Designing an antibody against PqqD

The target is coenzyme PQQ synthesis protein D (PqqD) from Cyclonatronum, or possibly one domain of it.

Target sequence: MSHPKISDIIKQRPNFASEPVNGERILVPVRGRMAEFNTMLTLNPSASVLWEAINEQTTIESLVEALTNKYEVDRETARADVNEFIDELHTFMTSVPN

The binder is an antibody Fv, with residues numbered sequentially along each chain.

Starting design: VH: EVQLVESGGGLVQPGGSLRLSCAASGFSDIGHEKHWVRQAPGKGLEWVGWIEMETPSYDYADSVKGRFTISADTSKNTAYLQMNSLRAEDTAVYYCARQGLLRTYWGQGTLVTVSS VL: DIQMTQSPSSLSASVGDRVTITCRASQDIRNNAAWYQQKPGKAPKLLIYSGSFLASGVPSRFSGSGSGTDFTLTISSLQPEDFATYYCQQWHSDANTFGQGTKVEIK

Computed backbone of the complex, before any changes:
């Protein structure tokens, strides 16, 4: 079963780029009128790991593995963090004006 | 369910020390900012400081710099506020807050009273 | 530290009124502003993030606008549960400072 929010994120991913700015990673809308969009999302370290792990085959479990490979965190807690990340990222991506 | 629980508040004399704890459940603190915010009785919110352990990064309000130290134990999902050289103006409810990308989760606060 | 200056410090209003609260940052913070509601004895509740986005579960009568240095929180039709103190906060710098608050009271 595909995760509907993950599917939306994958579909929306080409409309955003991540860039390092002053030691922080940000997501910036890249479709069309970037100068008019004063909307950016600053990624904390765990969100940066998860963002870089997203690809066409991403699942909740592949994101959990990305966190547990990077950090000393149990899988249940990592899953909760992943679910929060997916929900927040989906909200951001779907809230940006076209 | 996400919960943040502050503890360690109480009555302390000026010049004294106190350590507050903020235990998180339902999320991890790994890679996330943990903030301390205080509110003196009848006053507005005052940001105290924050920590993020993985970069690492931290900052403090000028009013507490040199007296307060924020730390965290990510294996226990707990952040700490060590308060030294306490003054009467440090009397407040102290909240911890865990910052996600778009949301901030708050504890219910713990009262610190600095009085003779 | 970036200073956030709210106006007014208090206001009295009736149910159904349109309420506007402003916040000015001491420097350009792009869209890195948030708005909170706080009721007595409770922790603050996030209303608006990134200048204009409504937080989950917040009624649509709340709206935020602005970028750069000037930000506005609007309540289009004040309800009884909206009598509270409102704070802006900047997320632009590491020192995430608050405005001094605006108390909205029953007229």

The target's site includes a helix bearing acidic D81, E84 and E88 alongside hydrophobic F85 and F92. Nearby lie a strand carrying L41 and L43, a helix beginning at P45, and loops around N38, Y71 and S95. All structures and binding effects here are model predictions, and experiments might disagree. Each design is built on the current lead and compared with it, beginning with the starting design.

1. Problem: If we make heavy-chain E33Y, do we lose affinity? Solution: No, we are predicted to gain it. This CDR-H1 glutamate has no stable target contact, whereas tyrosine hydrogen-bonds to target E24 and rests against target N44. A neutral hydrogen-bond donor plausibly suits an acidic neighbour better than another acid does. Heavy-chain G31 also gains a backbone hydrogen bond with target S46, heavy-chain Y105 meets target E84, and heavy-chain E54 trades contact with target P45 for a hydrogen bond to target Y71. This design becomes the current lead.

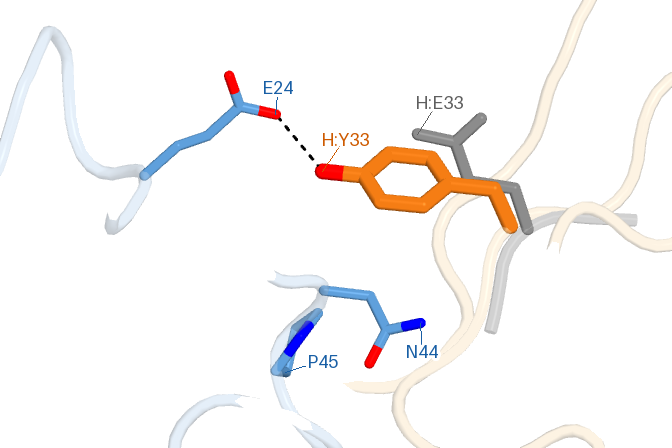
Heavy-chain E33Y with target E24, N44 and P45; close-ups show the old side chain in gray, the new one in orange and target residues in blue. Here and below, any dashes link polar atoms that lie close in one sampled model; only those that persist from model to model count as bonds in the text.

2. Problem: What verdict would you give heavy-chain F27K for binding the target? Solution: Strongly unfavourable; predicted binding drops sharply. The CDR-H1 phenylalanine only grazes target T77 and D81. Lysine lies against target A80 and E84 but forms no salt bridge. Heavy-chain Y33 gains target P45, while heavy-chain S28 and E54 lose hydrogen bonds to target D81 and Y71, respectively, and heavy-chain Y105 leaves target E84. The ring may be needed to shape its loop. We keep F27.

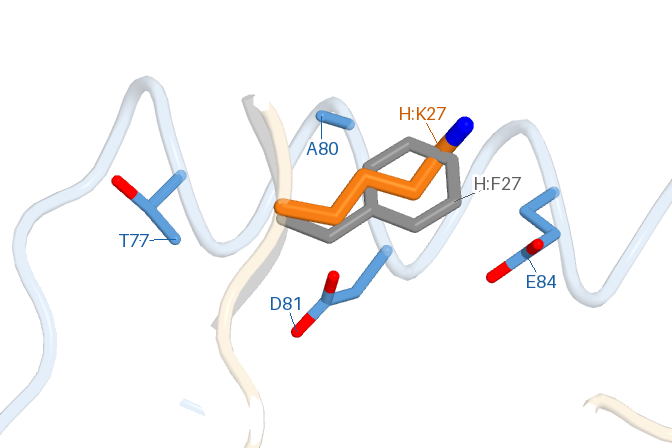
Heavy-chain F27K with target T77, A80, D81 and E84.

3. Problem: Characterise the binding outcome of heavy-chain H32G. Solution: Predicted binding is severely impaired. The CDR-H1 histidine only brushes target N44, S46 and D81, yet with glycine the complex cannot be modelled reliably. Such light contacts hardly explain the loss; perhaps removing the side chain leaves the loop too flexible. The current lead stands.

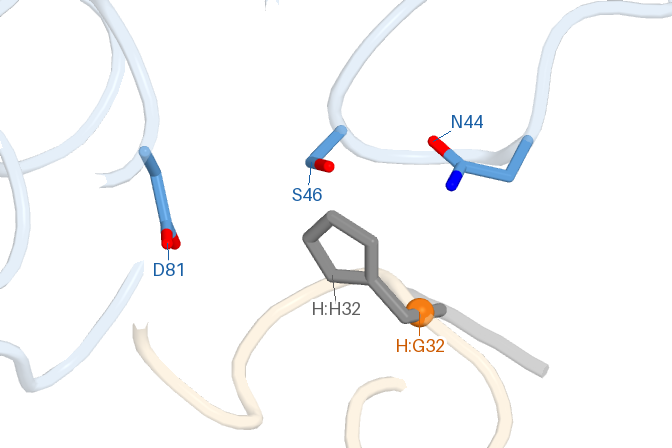
Heavy-chain H32G with target N44, S46 and D81.

4. Problem: What do heavy-chain I30P, G31L and L101F, with light-chain N31I, do to binding? Solution: They weaken predicted binding greatly, leaving no dependable binding mode. In the current lead, heavy-chain I30 touches target Y71 and heavy-chain G31 bonds to the backbone of target S46. Heavy-chain L101, in CDR-H3, nestles among target L41, L43, A47, F85 and E88, while light-chain N31 hydrogen-bonds to the backbone of target N38. Crowding or a lost polar contact could be responsible, but we cannot single out one substitution. None is kept.

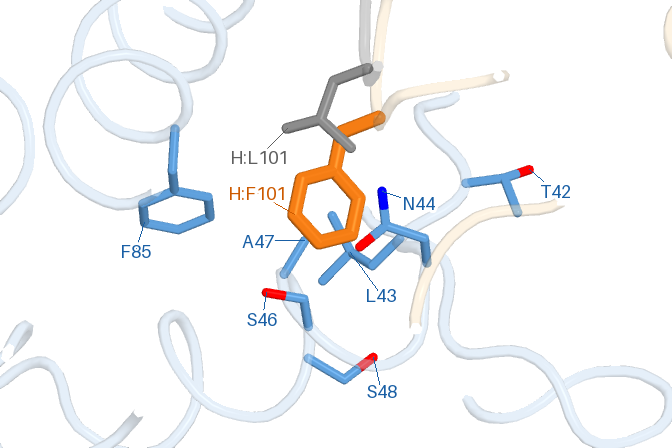
Heavy-chain L101F, with the variant laid onto the earlier design's pose, beside target L43, A47, F85 and neighbours.

5. Problem: Does heavy-chain L101G reduce binding to the target? Solution: Yes, the predicted reduction is large, and the antibody's placement becomes uncertain. Leucine fills the largely hydrophobic patch around target L41, L43, A47 and F85, and its backbone hydrogen-bonds to target E88. Glycine would leave that patch empty and could loosen the backbone too. This lone substitution suggests that L101 is an anchor, and it stays.

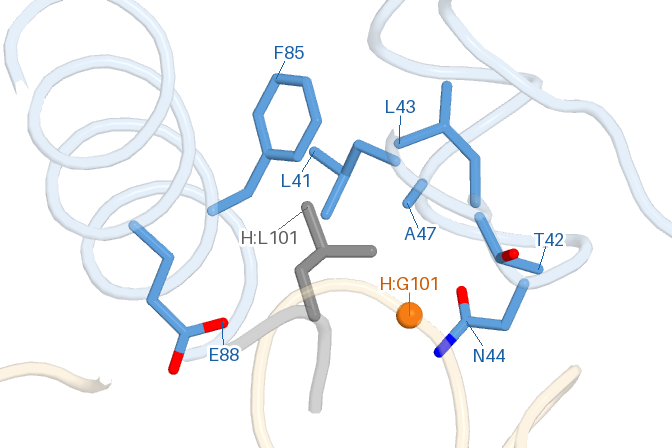
Heavy-chain L101G with target L41, L43, A47, F85, E88 and neighbours.

6. Problem: In short, what is the expected effect of heavy-chain G31D on binding? Solution: It is expected to diminish binding greatly. Glycine makes a backbone-to-backbone hydrogen bond with target S46; with aspartate, no trustworthy arrangement emerges. So close an approach may leave no room for a side chain, which would also fit the result of the design containing G31L. We retain glycine.

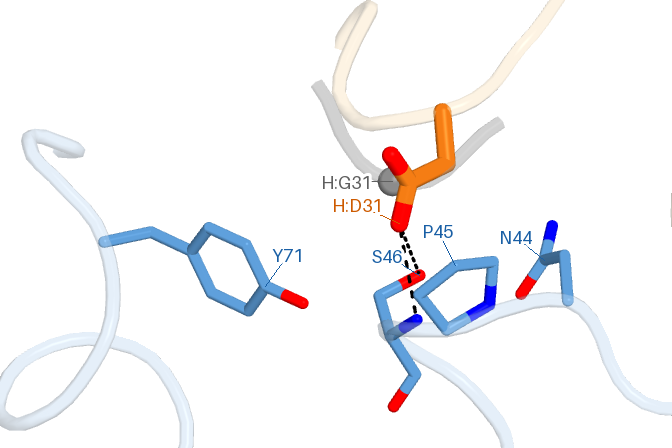
Heavy-chain G31D with target N44, P45, S46 and Y71.

7. Problem: If we make heavy-chain E52F, do we lose affinity? Solution: Yes, predicted affinity falls steeply. This CDR-H2 glutamate leans on target P45. Aromatic rings often sit well against proline, but here the model finds no reliable fit. The rigid ring may be too bulky, though the old contact alone does not settle the cause. The current lead is unchanged.

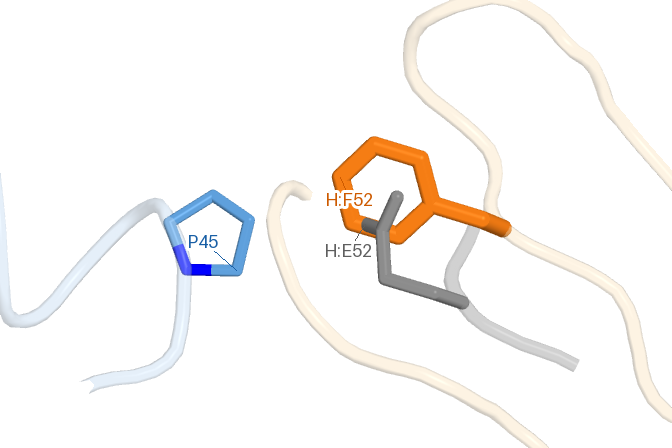
Heavy-chain E52F with target P45.

8. Problem: What verdict would you give heavy-chain S28G with light-chain N31D, S50N and F53Y? Solution: Strongly unfavourable; predicted binding goes far down and the docking is unresolved. Glycine removes the hydroxyl with which heavy-chain S28 bonds to target D81. Aspartate cannot donate a side-chain hydrogen bond as light-chain N31 can to the backbone of target N38. In CDR-L2, light-chain S50 skims target T39 and M40, while light-chain F53 lies against target M34, T39, S95 and P97; both substitutions add polar bulk. Any of these could matter, and all are dropped.

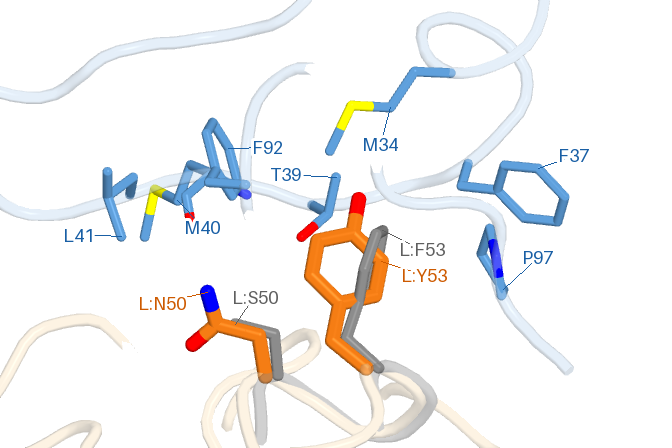
Light-chain F53Y and S50N, with the variant laid onto the earlier design's pose, beside target M34, T39, M40, P97 and neighbours.

9. Problem: Characterise the binding outcome of heavy-chain T104F. Solution: Predicted binding improves. Neither threonine nor phenylalanine at this CDR-H3 position makes lasting contact with the target. Indeed, heavy-chain R103 loses its backbone hydrogen bond to target E88, and light-chain F53 leaves target T39. The contacts do not explain the gain, though the ring might steady the loop from within the antibody. This becomes the current lead.

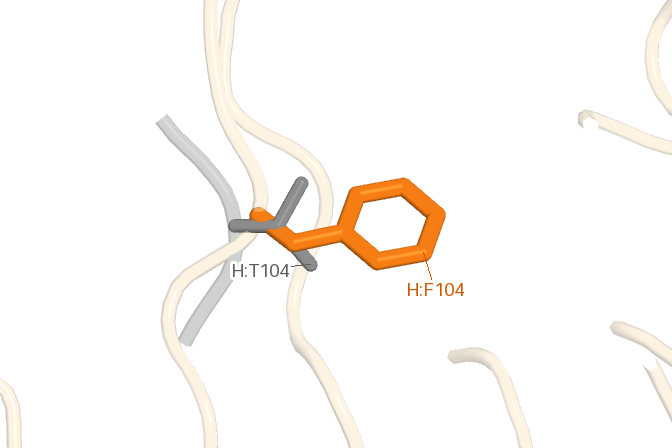
Heavy-chain T104F, with no target residue close enough to be drawn.

10. Problem: What does light-chain R30Y do to binding? Solution: Nothing notable; predicted binding holds about steady. The CDR-L1 arginine rests against target N38. Tyrosine keeps that contact and reaches target M40, while light-chain F53 loses target P97. The positive charge appears dispensable, but the extra contact brings no clear benefit. The current lead stays as it is.

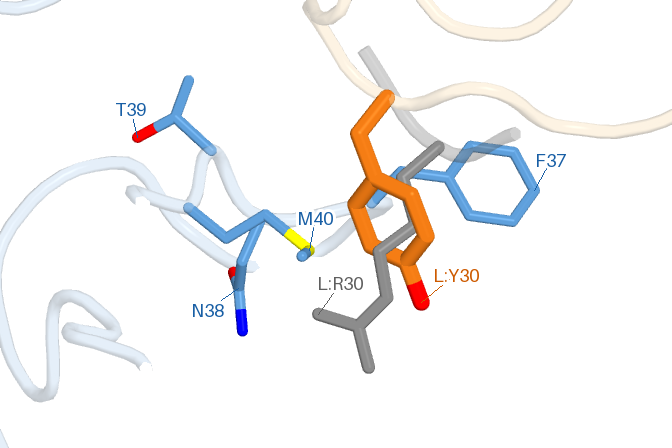
Light-chain R30Y with target F37, N38, T39 and M40.

11. Problem: Does heavy-chain H32N reduce binding to the target? Solution: Yes, it is predicted to reduce it. Histidine sits at the fringe of target N44, S46, D81 and E84. Asparagine makes a hydrogen bond to target N44, and further bonds join heavy-chain G31 to target S46 and light-chain N31 to the backbone of target N38. These gains do not account for a decline. Since glycine fares worse still against its own lead, the size and shape of histidine may support the loop. We keep H32.

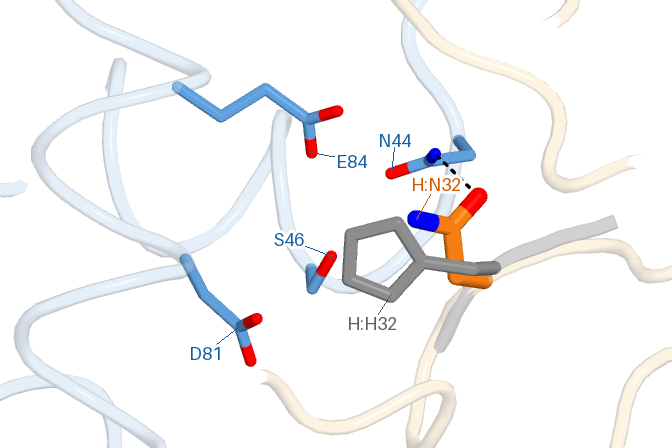
Heavy-chain H32N with target N44, S46, D81 and E84.

12. Problem: Briefly, what effect should we expect from heavy-chain E54S, Y58T and G100S with light-chain R30Y? Solution: They are expected to enhance binding. In CDR-H3, heavy-chain G100 scarcely reaches target E88, whereas serine hydrogen-bonds to it, a natural pairing of hydroxyl and carboxylate. In CDR-H2, heavy-chain E54S keeps target Y71 but gives up P45, and heavy-chain position 58 has no stable contact either way. Light-chain Y30 touches target N38 as arginine does, and heavy-chain L102 loses target F92. R30Y alone is neutral, which points towards the heavy-chain substitutions without isolating any one. All four enter the current lead.

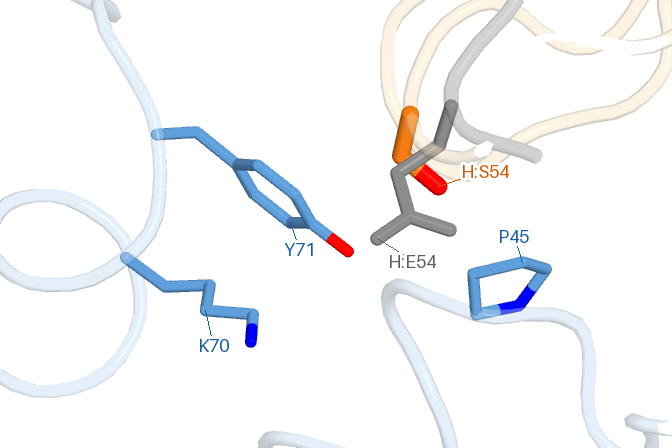
Heavy-chain E54S with target P45, K70 and Y71.

13. Problem: If we make heavy-chain S100Y and L101F with light-chain N31I and N32R, do we lose affinity? Solution: Yes, predicted affinity falls heavily, and no convincing complex forms in the model. Large rings replace heavy-chain S100, bonded to target E88, and heavy-chain L101, seated in the hydrophobic patch. Light-chain N31, now touching target T39 and bonded to the backbones of target N38 and M40, loses its polar side chain. Light-chain N32, just within reach of target M40, becomes long and charged. Crowding is plausible, but L101F and N31I are again untested on their own. We keep none of them.

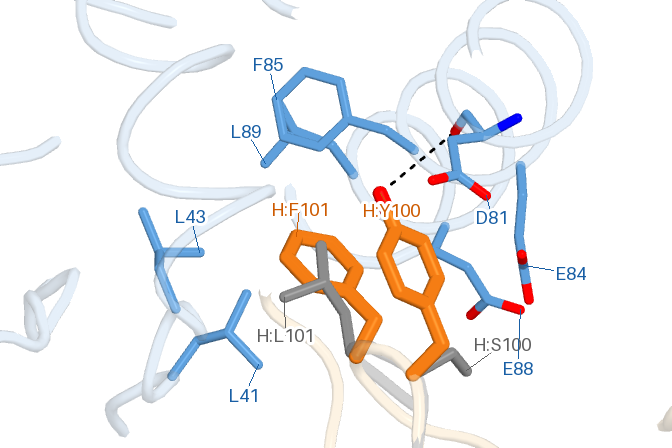
Heavy-chain L101F and S100Y with target L41, L43, F85, E88 and neighbours.

14. Problem: What verdict would you give heavy-chain E52Y, R98T and S100N with light-chain D94E? Solution: Strongly unfavourable; predicted binding plunges, with no reliable orientation. Threonine cannot reproduce the salt bridges from heavy-chain R98 to target D81 and E84. Heavy-chain E52Y puts a ring at the contact with target P45, echoing E52F, and heavy-chain S100N alters the partner of target E88. In CDR-L3, light-chain D94E preserves a negative charge that lies near acidic target E24. The blame cannot be apportioned, and the current lead stands.

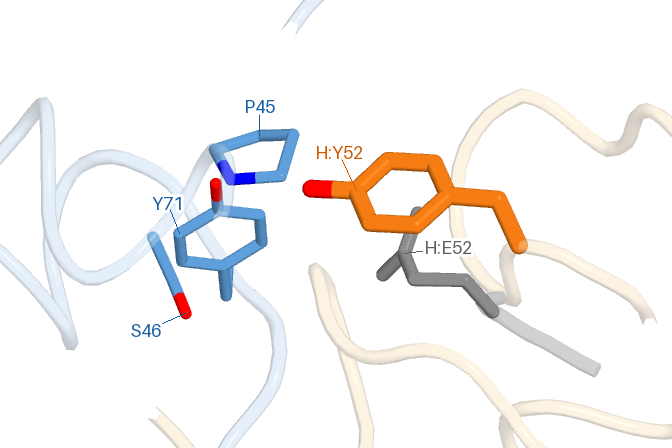
Heavy-chain E52Y with target P45, S46 and Y71.

15. Problem: Characterise the binding outcome of light-chain F53L. Solution: Predicted binding is essentially unchanged. Phenylalanine covers target S95, V96 and P97, while the smaller leucine retains only S95. Meanwhile heavy-chain F27 settles against target A80 and E84. Either the ring's extra reach matters little or those new contacts compensate. The current lead keeps F53.

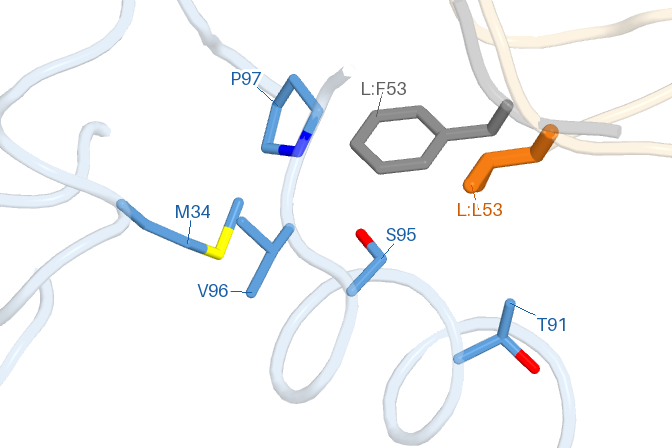
Light-chain F53L with target M34, T91, S95, V96 and P97.

16. Problem: What does heavy-chain L102K do to binding? Solution: It weakens predicted binding. This CDR-H3 leucine lies against target E88 and T91 and hydrogen-bonds to E88 through its backbone. Lysine touches target L41, E88 and F92, but loses T91 and the hydrogen bond, and makes no salt bridge. Light-chain F53 also loses target V96. An unpaired charge is probably costly among these greasy residues. We retain leucine.

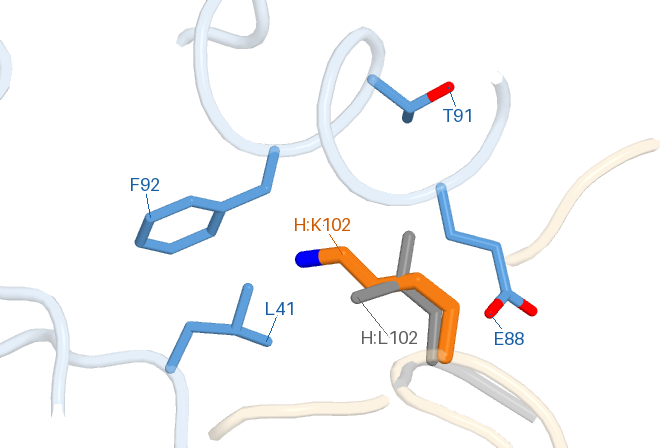
Heavy-chain L102K with target L41, E88, T91 and F92.

The best overall is design 12, which carries heavy-chain E33Y, E54S, Y58T, G100S and T104F with light-chain R30Y. It is predicted to bind far better than the starting design, with a confidently modelled interface.

Final design: VH: EVQLVESGGGLVQPGGSLRLSCAASGFSDIGHYKHWVRQAPGKGLEWVGWIEMSTPSTDYADSVKGRFTISADTSKNTAYLQMNSLRAEDTAVYYCARQSLLRFYWGQGTLVTVSS VL: DIQMTQSPSSLSASVGDRVTITCRASQDIYNNAAWYQQKPGKAPKLLIYSGSFLASGVPSRFSGSGSGTDFTLTISSLQPEDFATYYCQQWHSDANTFGQGTKVEIK

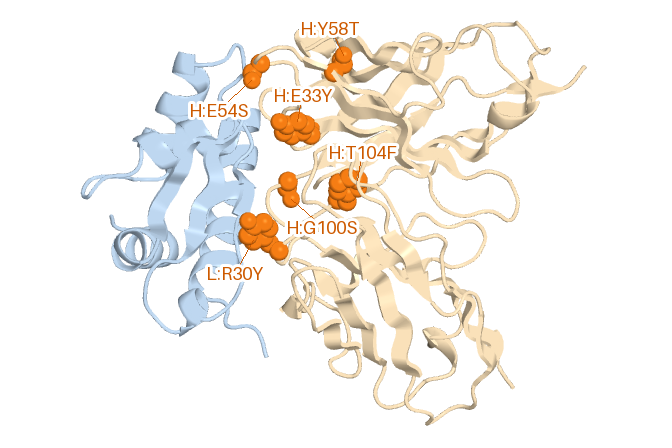
The whole final complex, with the target in pale blue, the binder in pale orange and side chains that differ from the start as orange spheres.

What does this target want from a binder? The predictions favour a hydrophobic centre with polar partners around it. Heavy-chain L101 fills the patch at target L41, L43, A47 and F85, and leucine is preferred to lysine at heavy-chain 102. The target's acidic helix is met by donors and positive charge on the heavy chain: S28 at D81, R98 at D81 and E84, Y105 at E84, and S100 and the backbones of L101 and L102 at E88.

In CDR-H1, the predictions favour tyrosine at heavy-chain 33 facing target E24, glycine at 31 beside target S46, and the rings of F27 and H32. Phenylalanine at heavy-chain 104 helps without steady target contact. Light-chain N31 bonds to the backbone of the target's N38 loop, while light-chain 30 tolerates arginine or tyrosine and light-chain 53 phenylalanine or leucine.

On the heavy chain, the predictions argue against emptying position 101, shrinking H32, placing aspartate at 31 or an aromatic ring at 52, and introducing lysine at 27 or 102 merely because target acids are nearby.